Designing a minibinder against a MalT-like TPR protein

A phenylalanine projects from a helix at this binding site, with methionine and leucine side chains nearby and charged residues on either side. The target is a MalT-like TPR region domain-containing protein from Tulasnella calospora MUT 4182, possibly just one domain of it. All structures and affinity changes here are computed, not measured: they express how a prediction model rates each interface.

Target sequence: MIDSKAEQLYIQSRDLYSGIGDQFGLTQSVWALGEVYWKRKEYSKAEESYIQSRDLYSRIGNQLGLAQSVNALGDVKDIIELETGPFLTNMSWNLGLLHSKQAQYEEAERLVRQASPIYGELGLKERIADCDNLLATICRSREQSLPPGT

Starting binder, 93 residues: QSAREFLRDLLDDLSSDQLLRLFARLFRKFRAKGLTDEFERFMNYIVDFRVYGEDDDDDYDFDDFDDFFDNFDPDDLRDIFDSVREIADEVRQ

The predicted pose of the binder on its target:
Amino acid sequence: MIDSKAEQLYIQSRDLYSGIGDQFGLTQSVWALGEVYWKRKEYSKAEESYIQSRDLYSRIGNQLGLAQSVNALGDVKDIIELETGPFLTNMSWNLGLLHSKQAQYEEAERLVRQASPIYGELGLKERIADCDNLLATICRSREQSLPPGT
Amino acid sequence: QSAREFLRDLLDDLSSDQLLRLFARLFRKFRAKGLTDEFERFMNYIVDFRVYGEDDDDDYDFDDFDDFFDNFDPDDLRDIFDSVREIADEVRQ
């Protein structure tokens, strides 16, 4: 929010340089937008800007700008992957719970066991305990649903 | 008619693995729009719909979810739903 004025000015700069055909000024403006988005933690917008600056620096032959854009793009992609993991882990947990409620115990166990070690890596002790408790519930339910001698 | 009915018709035949692949791709769209908190609510709605939607769903308050979308920028909402349709078609293959 503090940098919304900077964003507007770099967009204006980009458009002005593009309009006069100044490829170096255009490229620097796109790079600066990436930096604004990075500082604001708007990583998807930063990624788009760094992709563009990488391609633009490559086109104009600026190897330093290219290297900086590639490095920044790598950092952004790493952060986005870290942010995505917790949401997908939570979904795997919730789908496991759903399958358990529907007596689909093999699938429920698979999805909970997929989530549990990731919760461990994230240090989320309450979620680890939730996974352990659900797995125990699944195990008891599978024993009760099996015919005798299966 | 509603966002709920659109998403139900589009997504209710996907397996759990297909849903995980869909939401992995969809996260980037929500993140780019600054809607990361809304992504988690959206994801949870789809899971909750599978639990309650098959049981003639008046037991769960899906109206709050429909109201959730009323506050979206219409262009963002169209882009999101177009993305959901496209990705759902891809993961079905």

Each variant makes one swap in the current lead, the best design so far, which at first is the starting binder.

1. Problem: What follows from changing glutamate 40 to tryptophan in the binder's third helix? Solution: Predicted affinity is lower. Glu40 lies against the target's Phe87, and with tryptophan the model finds no reliable binding position. An aromatic partner might seem to suit Phe87, but the large ring may not fit here.

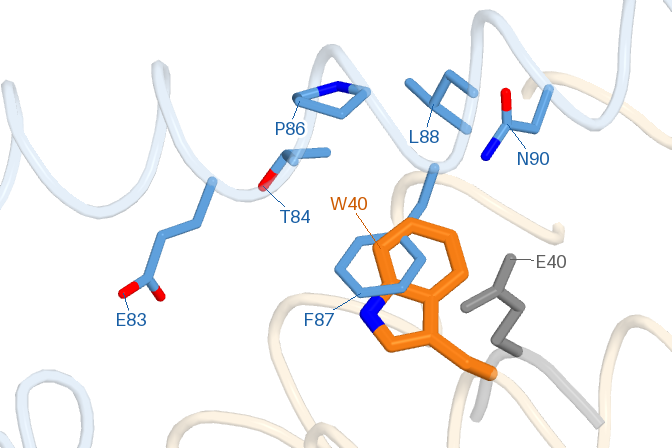
Glutamate 40 to tryptophan near the target's Thr84, Phe87 and Asn90, with the old side chain gray, the new one orange and target residues blue. The close-ups each come from a single predicted structure, whose polar contacts are dashed; some don't hold up in repeat predictions, and the text doesn't count them.

2. Problem: How does glutamate 54 to histidine, also in the third helix, fare? Solution: The swap is predicted to be harmless. Neither side chain keeps a steady contact with the target, which probably explains why removing the charge matters little. The binder's Arg31 gains packing against target Glu83, but the current lead stays.

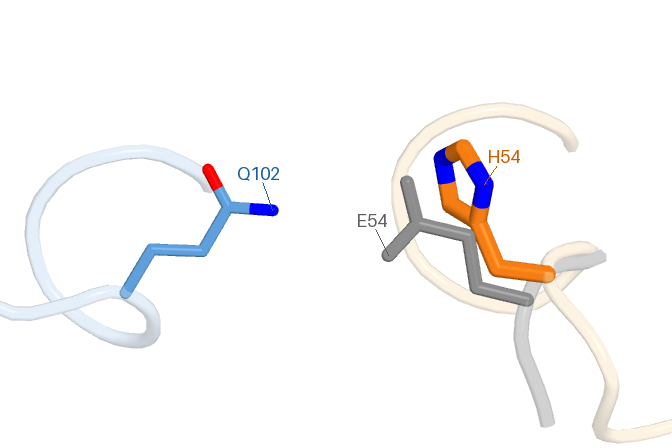
Glutamate 54 to histidine beside the target's Gln102.

3. Problem: In the second helix, what does aspartate 17 to asparagine do? Solution: It is expected to reduce affinity. Asp17 forms a salt bridge with target Arg110 while sitting near the like-charged Glu107. Asparagine keeps the shape but drops the charge, and the complex becomes uncertain. The attraction to Arg110 seems to outweigh any repulsion from Glu107.

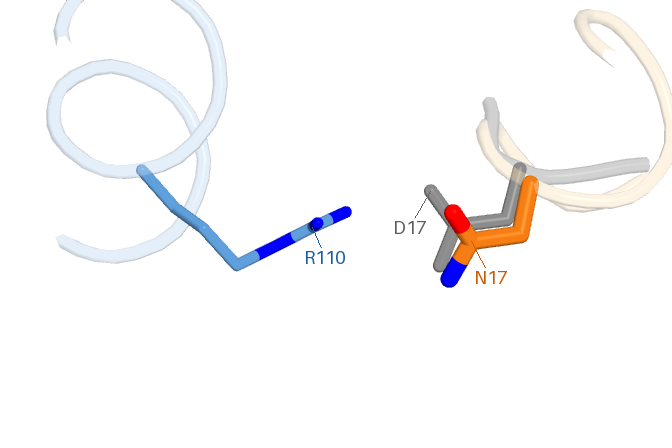
Aspartate 17 to asparagine beside the target's Arg110.

4. Problem: What is the effect of arginine 92 to leucine, in the binder's fifth helix? Solution: This swap is predicted to be harmful. Arg92 has no lasting contact with the target, yet the leucine variant cannot be placed with confidence. The contacts do not explain this result.

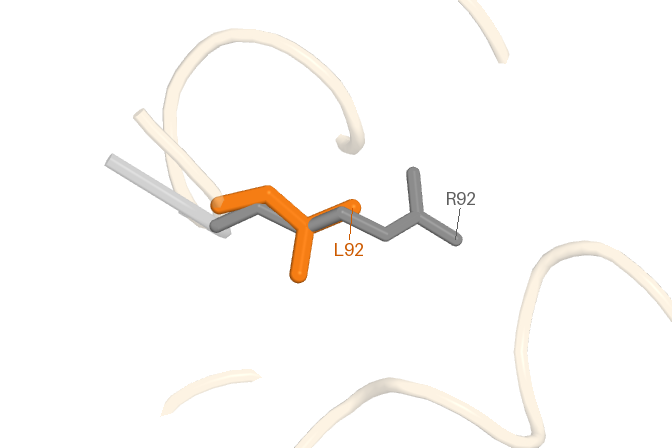
Arginine 92 to leucine, with no target residue near enough to draw.

5. Problem: What happens with lysine in place of arginine 50, in the third helix? Solution: Predicted affinity is about the same, so the swap is not kept. Both long, positive side chains rest on target Leu98. Elsewhere, the binder's Ser16 gains a hydrogen bond to Glu107, Leu19 moves from Met91 to Leu95, and Phe23 meets Phe87 as Thr36 leaves it. Binder Arg28 also moves away from the like-charged Lys77.

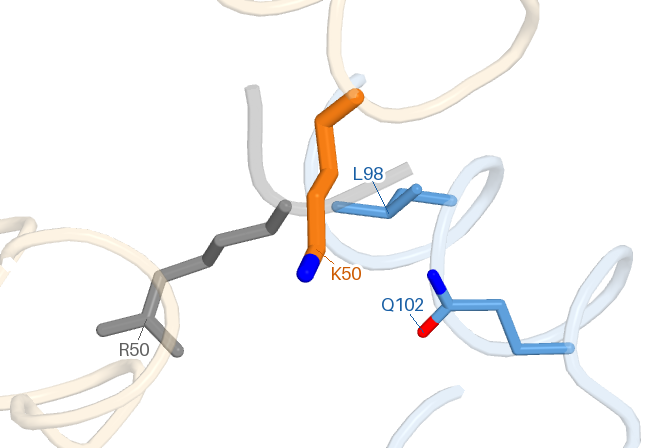
Arginine 50 to lysine near the target's Leu98 and Gln102.

6. Problem: How does the third helix take methionine 43 to leucine? Solution: Predicted affinity is lower. Met43 nestles against the target's Phe87 and Met91, whereas leucine yields no dependable complex. Both are hydrophobic, so shape is the likely issue: a flexible, unbranched chain may fit where a shorter, branched one cannot.

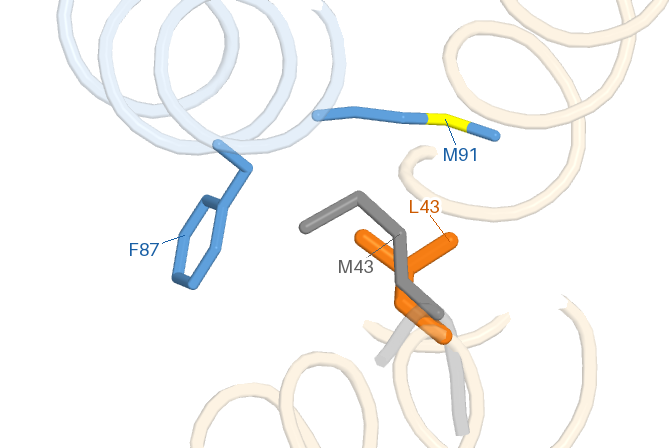
Methionine 43 to leucine beside the target's Phe87 and Met91.

7. Problem: Does phenylalanine 27 to tyrosine, in the second helix, make a difference? Solution: It is expected to leave affinity essentially unchanged. Phe27 contacts the target's Ile80, Thr84 and Phe87, and tyrosine keeps Thr84 and Phe87 but loses Ile80. The shared ring probably does most of the work, with the hydroxyl merely tolerated. The current lead retains phenylalanine.

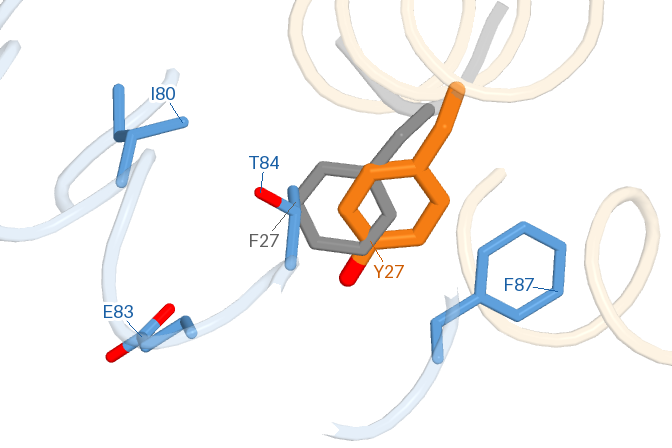
Phenylalanine 27 to tyrosine among the target's Ile80, Glu83, Thr84 and Phe87.

8. Problem: What comes of phenylalanine 39 to asparagine in the third helix? Solution: Predicted affinity is much lower. Phe39 presses against target Phe87, and with asparagine no convincing bound arrangement emerges. A small polar amide is a poor substitute for a ring against a hydrophobic surface, and it may also loosen the packing of the binder's own helices.

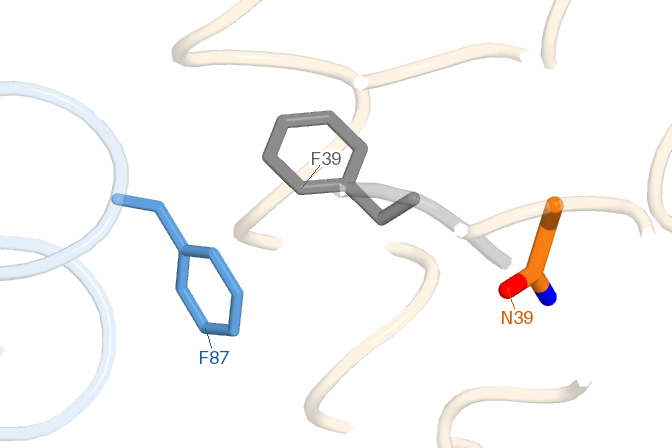
Phenylalanine 39 to asparagine beside the target's Phe87.

9. Problem: Back in the third helix, how does glutamate 40 to leucine fare? Solution: The swap is expected to reduce affinity. Glutamate's contact with target Phe87 again gives way to an uncertain complex. Leucine is much smaller than tryptophan, so bulk alone is unlikely to explain both results. This position may need a polar or charged tip on a chain that can lie along the ring.

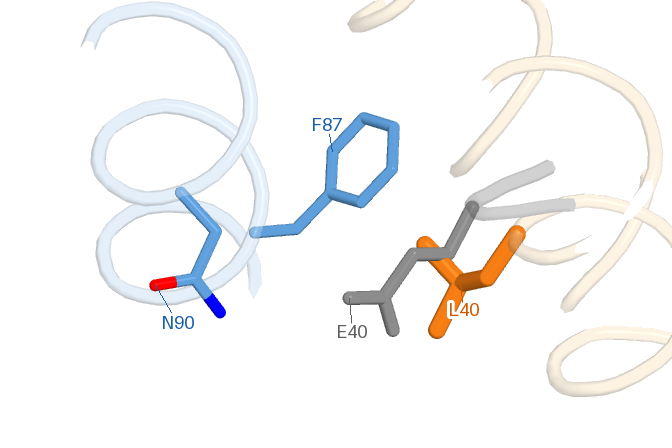
Glutamate 40 to leucine near the target's Phe87 and Asn90.

10. Problem: What does arginine 50 to phenylalanine do in the third helix? Solution: It is expected to enhance affinity greatly, and this variant becomes the current lead. Arg50 rests on target Leu98, while Phe50 only grazes it. The binder's Ser16 gains a hydrogen bond to Glu107, Leu19 shifts to Leu95 and Phe23 reaches Phe87, but lysine brings the same changes without a predicted benefit. The contacts therefore do not account for the gain. One possibility is that the ring steadies the binder's own fold.

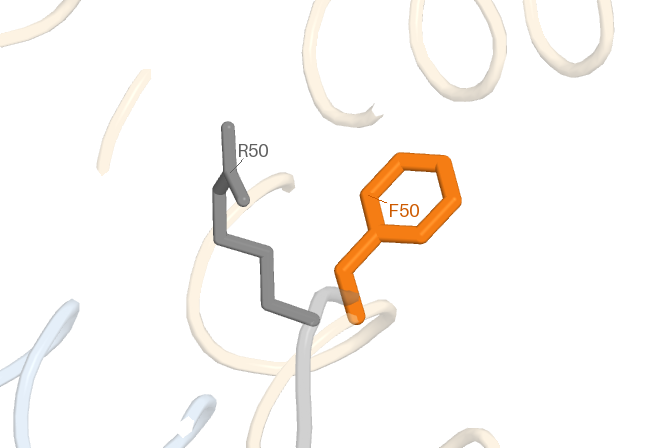
Arginine 50 to phenylalanine, with no target residue near enough to draw.

11. Problem: With Phe50 in place, what follows from serine 16 to valine in the second helix? Solution: The swap is predicted to be very harmful. Ser16 hydrogen bonds to the target's His99 and Glu107 and touches Leu111, while the valine variant has no trustworthy placement. Valine lacks a hydroxyl and adds a branch, so it probably both breaks those bonds and crowds a tight polar spot.

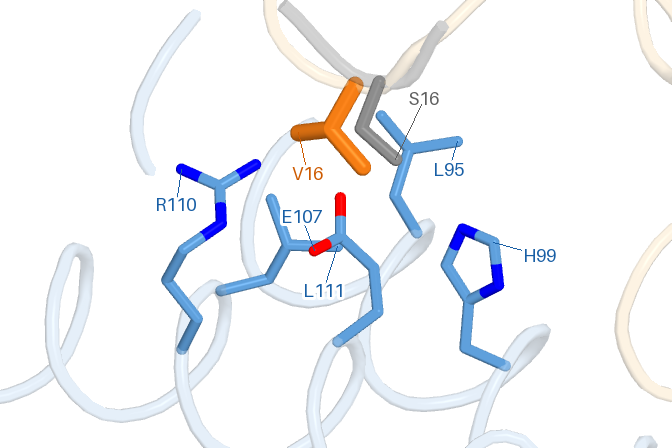
Serine 16 to valine among the target's Leu95, His99, Glu107, Arg110 and Leu111.

12. Problem: How does arginine 31 to leucine, in the second helix, turn out? Solution: Predicted affinity barely moves. Arg31 leans on target Tyr43 and forms a salt bridge with Glu83. Leucine gives up the bridge but packs against Tyr43, Ile80 and Glu83, and the binder's Ala32 gains backbone hydrogen bonds to Tyr43 and Ser44. These gains seem to offset the loss, and Arg31 stays.

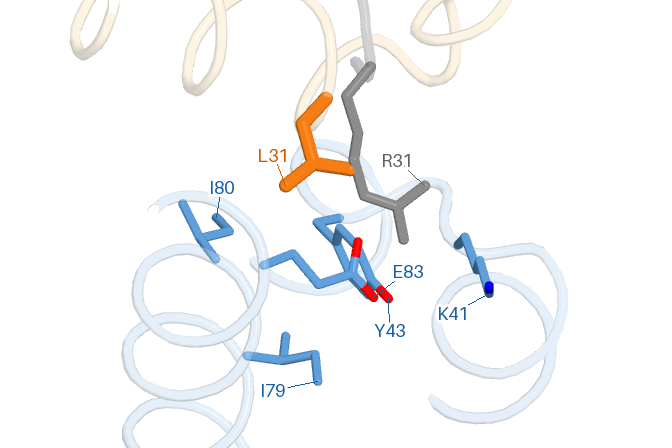
Arginine 31 to leucine near the target's Tyr43, Ile80 and Glu83.

13. Problem: What is the result of leucine 20 to histidine in the second helix? Solution: Predicted affinity is lower. Leu20 sits on the target's Met91, Ser92 and Leu95. With histidine the binder docks differently, and the new side chain hydrogen bonds to Tyr43, Glu83 and His99 instead. A polar ring probably suits the original, largely hydrophobic patch poorly, and the new bonds do not appear to compensate.

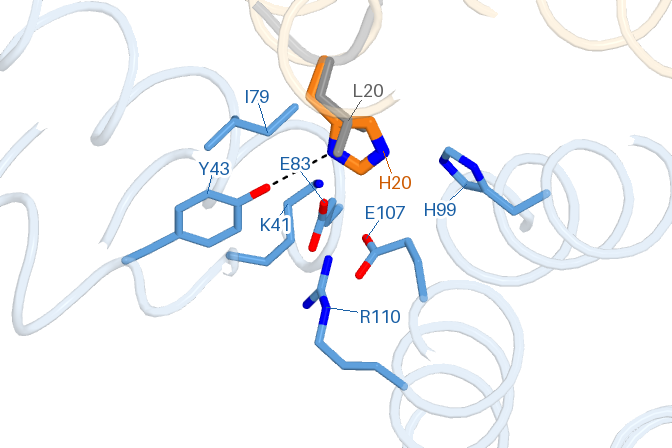
Leucine 20 to histidine, shown with target residues including Tyr43, Glu83, His99 and Glu107.

14. Problem: What does valine 47 to methionine do in the third helix? Solution: The swap is predicted to be helpful, and it is carried forward. In the current lead, Val47 touches only target Asn94. Methionine keeps that contact and reaches Leu95 as well. Its longer, flexible chain probably covers hydrophobic surface that valine leaves open.

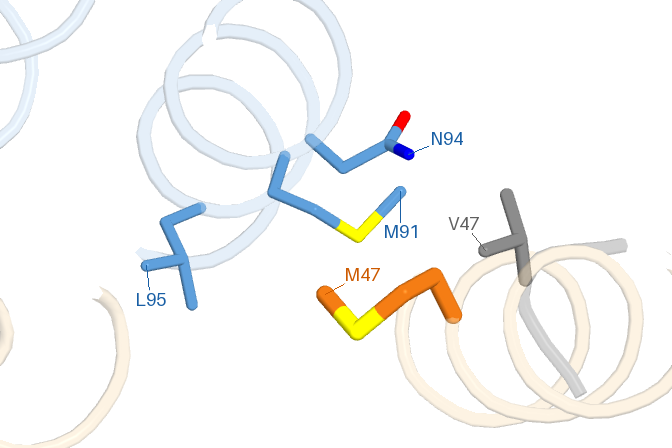
Valine 47 to methionine near the target's Met91, Asn94 and Leu95.

15. Problem: One helical turn along, how does valine 51 to isoleucine fare? Solution: It is predicted to be harmless, with no clear gain, and is not kept. Both residues pack against the target's Leu97 and Leu98 and make a backbone hydrogen bond to Lys101. Isoleucine also touches Asn94, but the binder's Arg28 loses its salt bridge with Glu81 and its contact with Thr84, which may cancel any benefit.

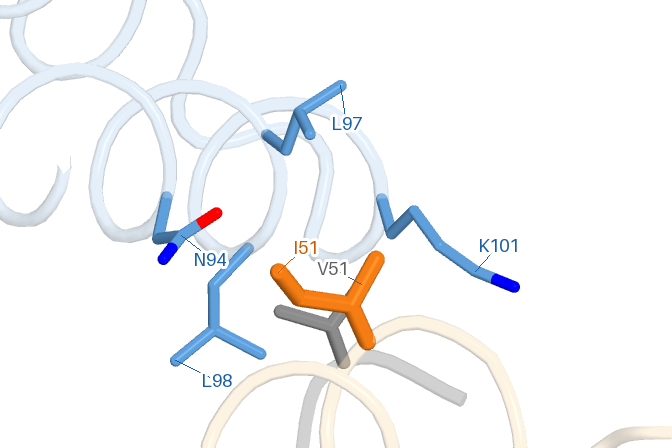
Valine 51 to isoleucine among the target's Asn94, Leu97, Leu98 and Lys101.

The best design overall combines arginine 50 to phenylalanine with valine 47 to methionine. Its modelled interface is confident, and its predicted affinity is far higher than the starting binder's.

Final sequence: QSAREFLRDLLDDLSSDQLLRLFARLFRKFRAKGLTDEFERFMNYIMDFFVYGEDDDDDYDFDDFDDFFDNFDPDDLRDIFDSVREIADEVRQ

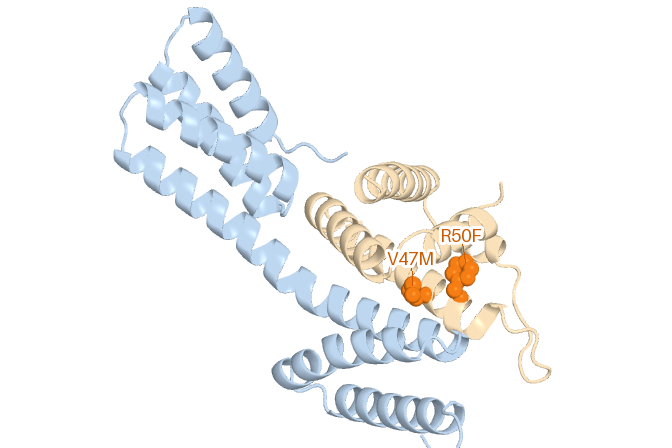
The final complex, with the target pale blue, the binder pale orange and the side chains that differ from the start as orange spheres.

For this target, the predictions favor a binder that covers Phe87, Met91 and Leu95 with well-fitted hydrophobic side chains. On the binder, that means leucine at 20, phenylalanine or tyrosine at 27, phenylalanine at 39, and flexible methionines at 43 and 47, supported by the untested Leu19 and Phe23. Valine or isoleucine at 51 suits the target's Leu97 and Leu98. Phenylalanine is strongly preferred to arginine or lysine at 50, although it makes little direct contact.

Around this core, the predictions favor a small hydroxyl at binder position 16 for the target's His99 and Glu107, a negative charge at 17 for Arg110, and glutamate at 40 beside Phe87. Position 31 accepts arginine or leucine, and 54 accepts glutamate or histidine. They weigh against polar residues at 20 or 39, branched hydrophobic ones at 16 or 43, a neutral amide at 17, tryptophan or leucine at 40, and leucine at the distant position 92.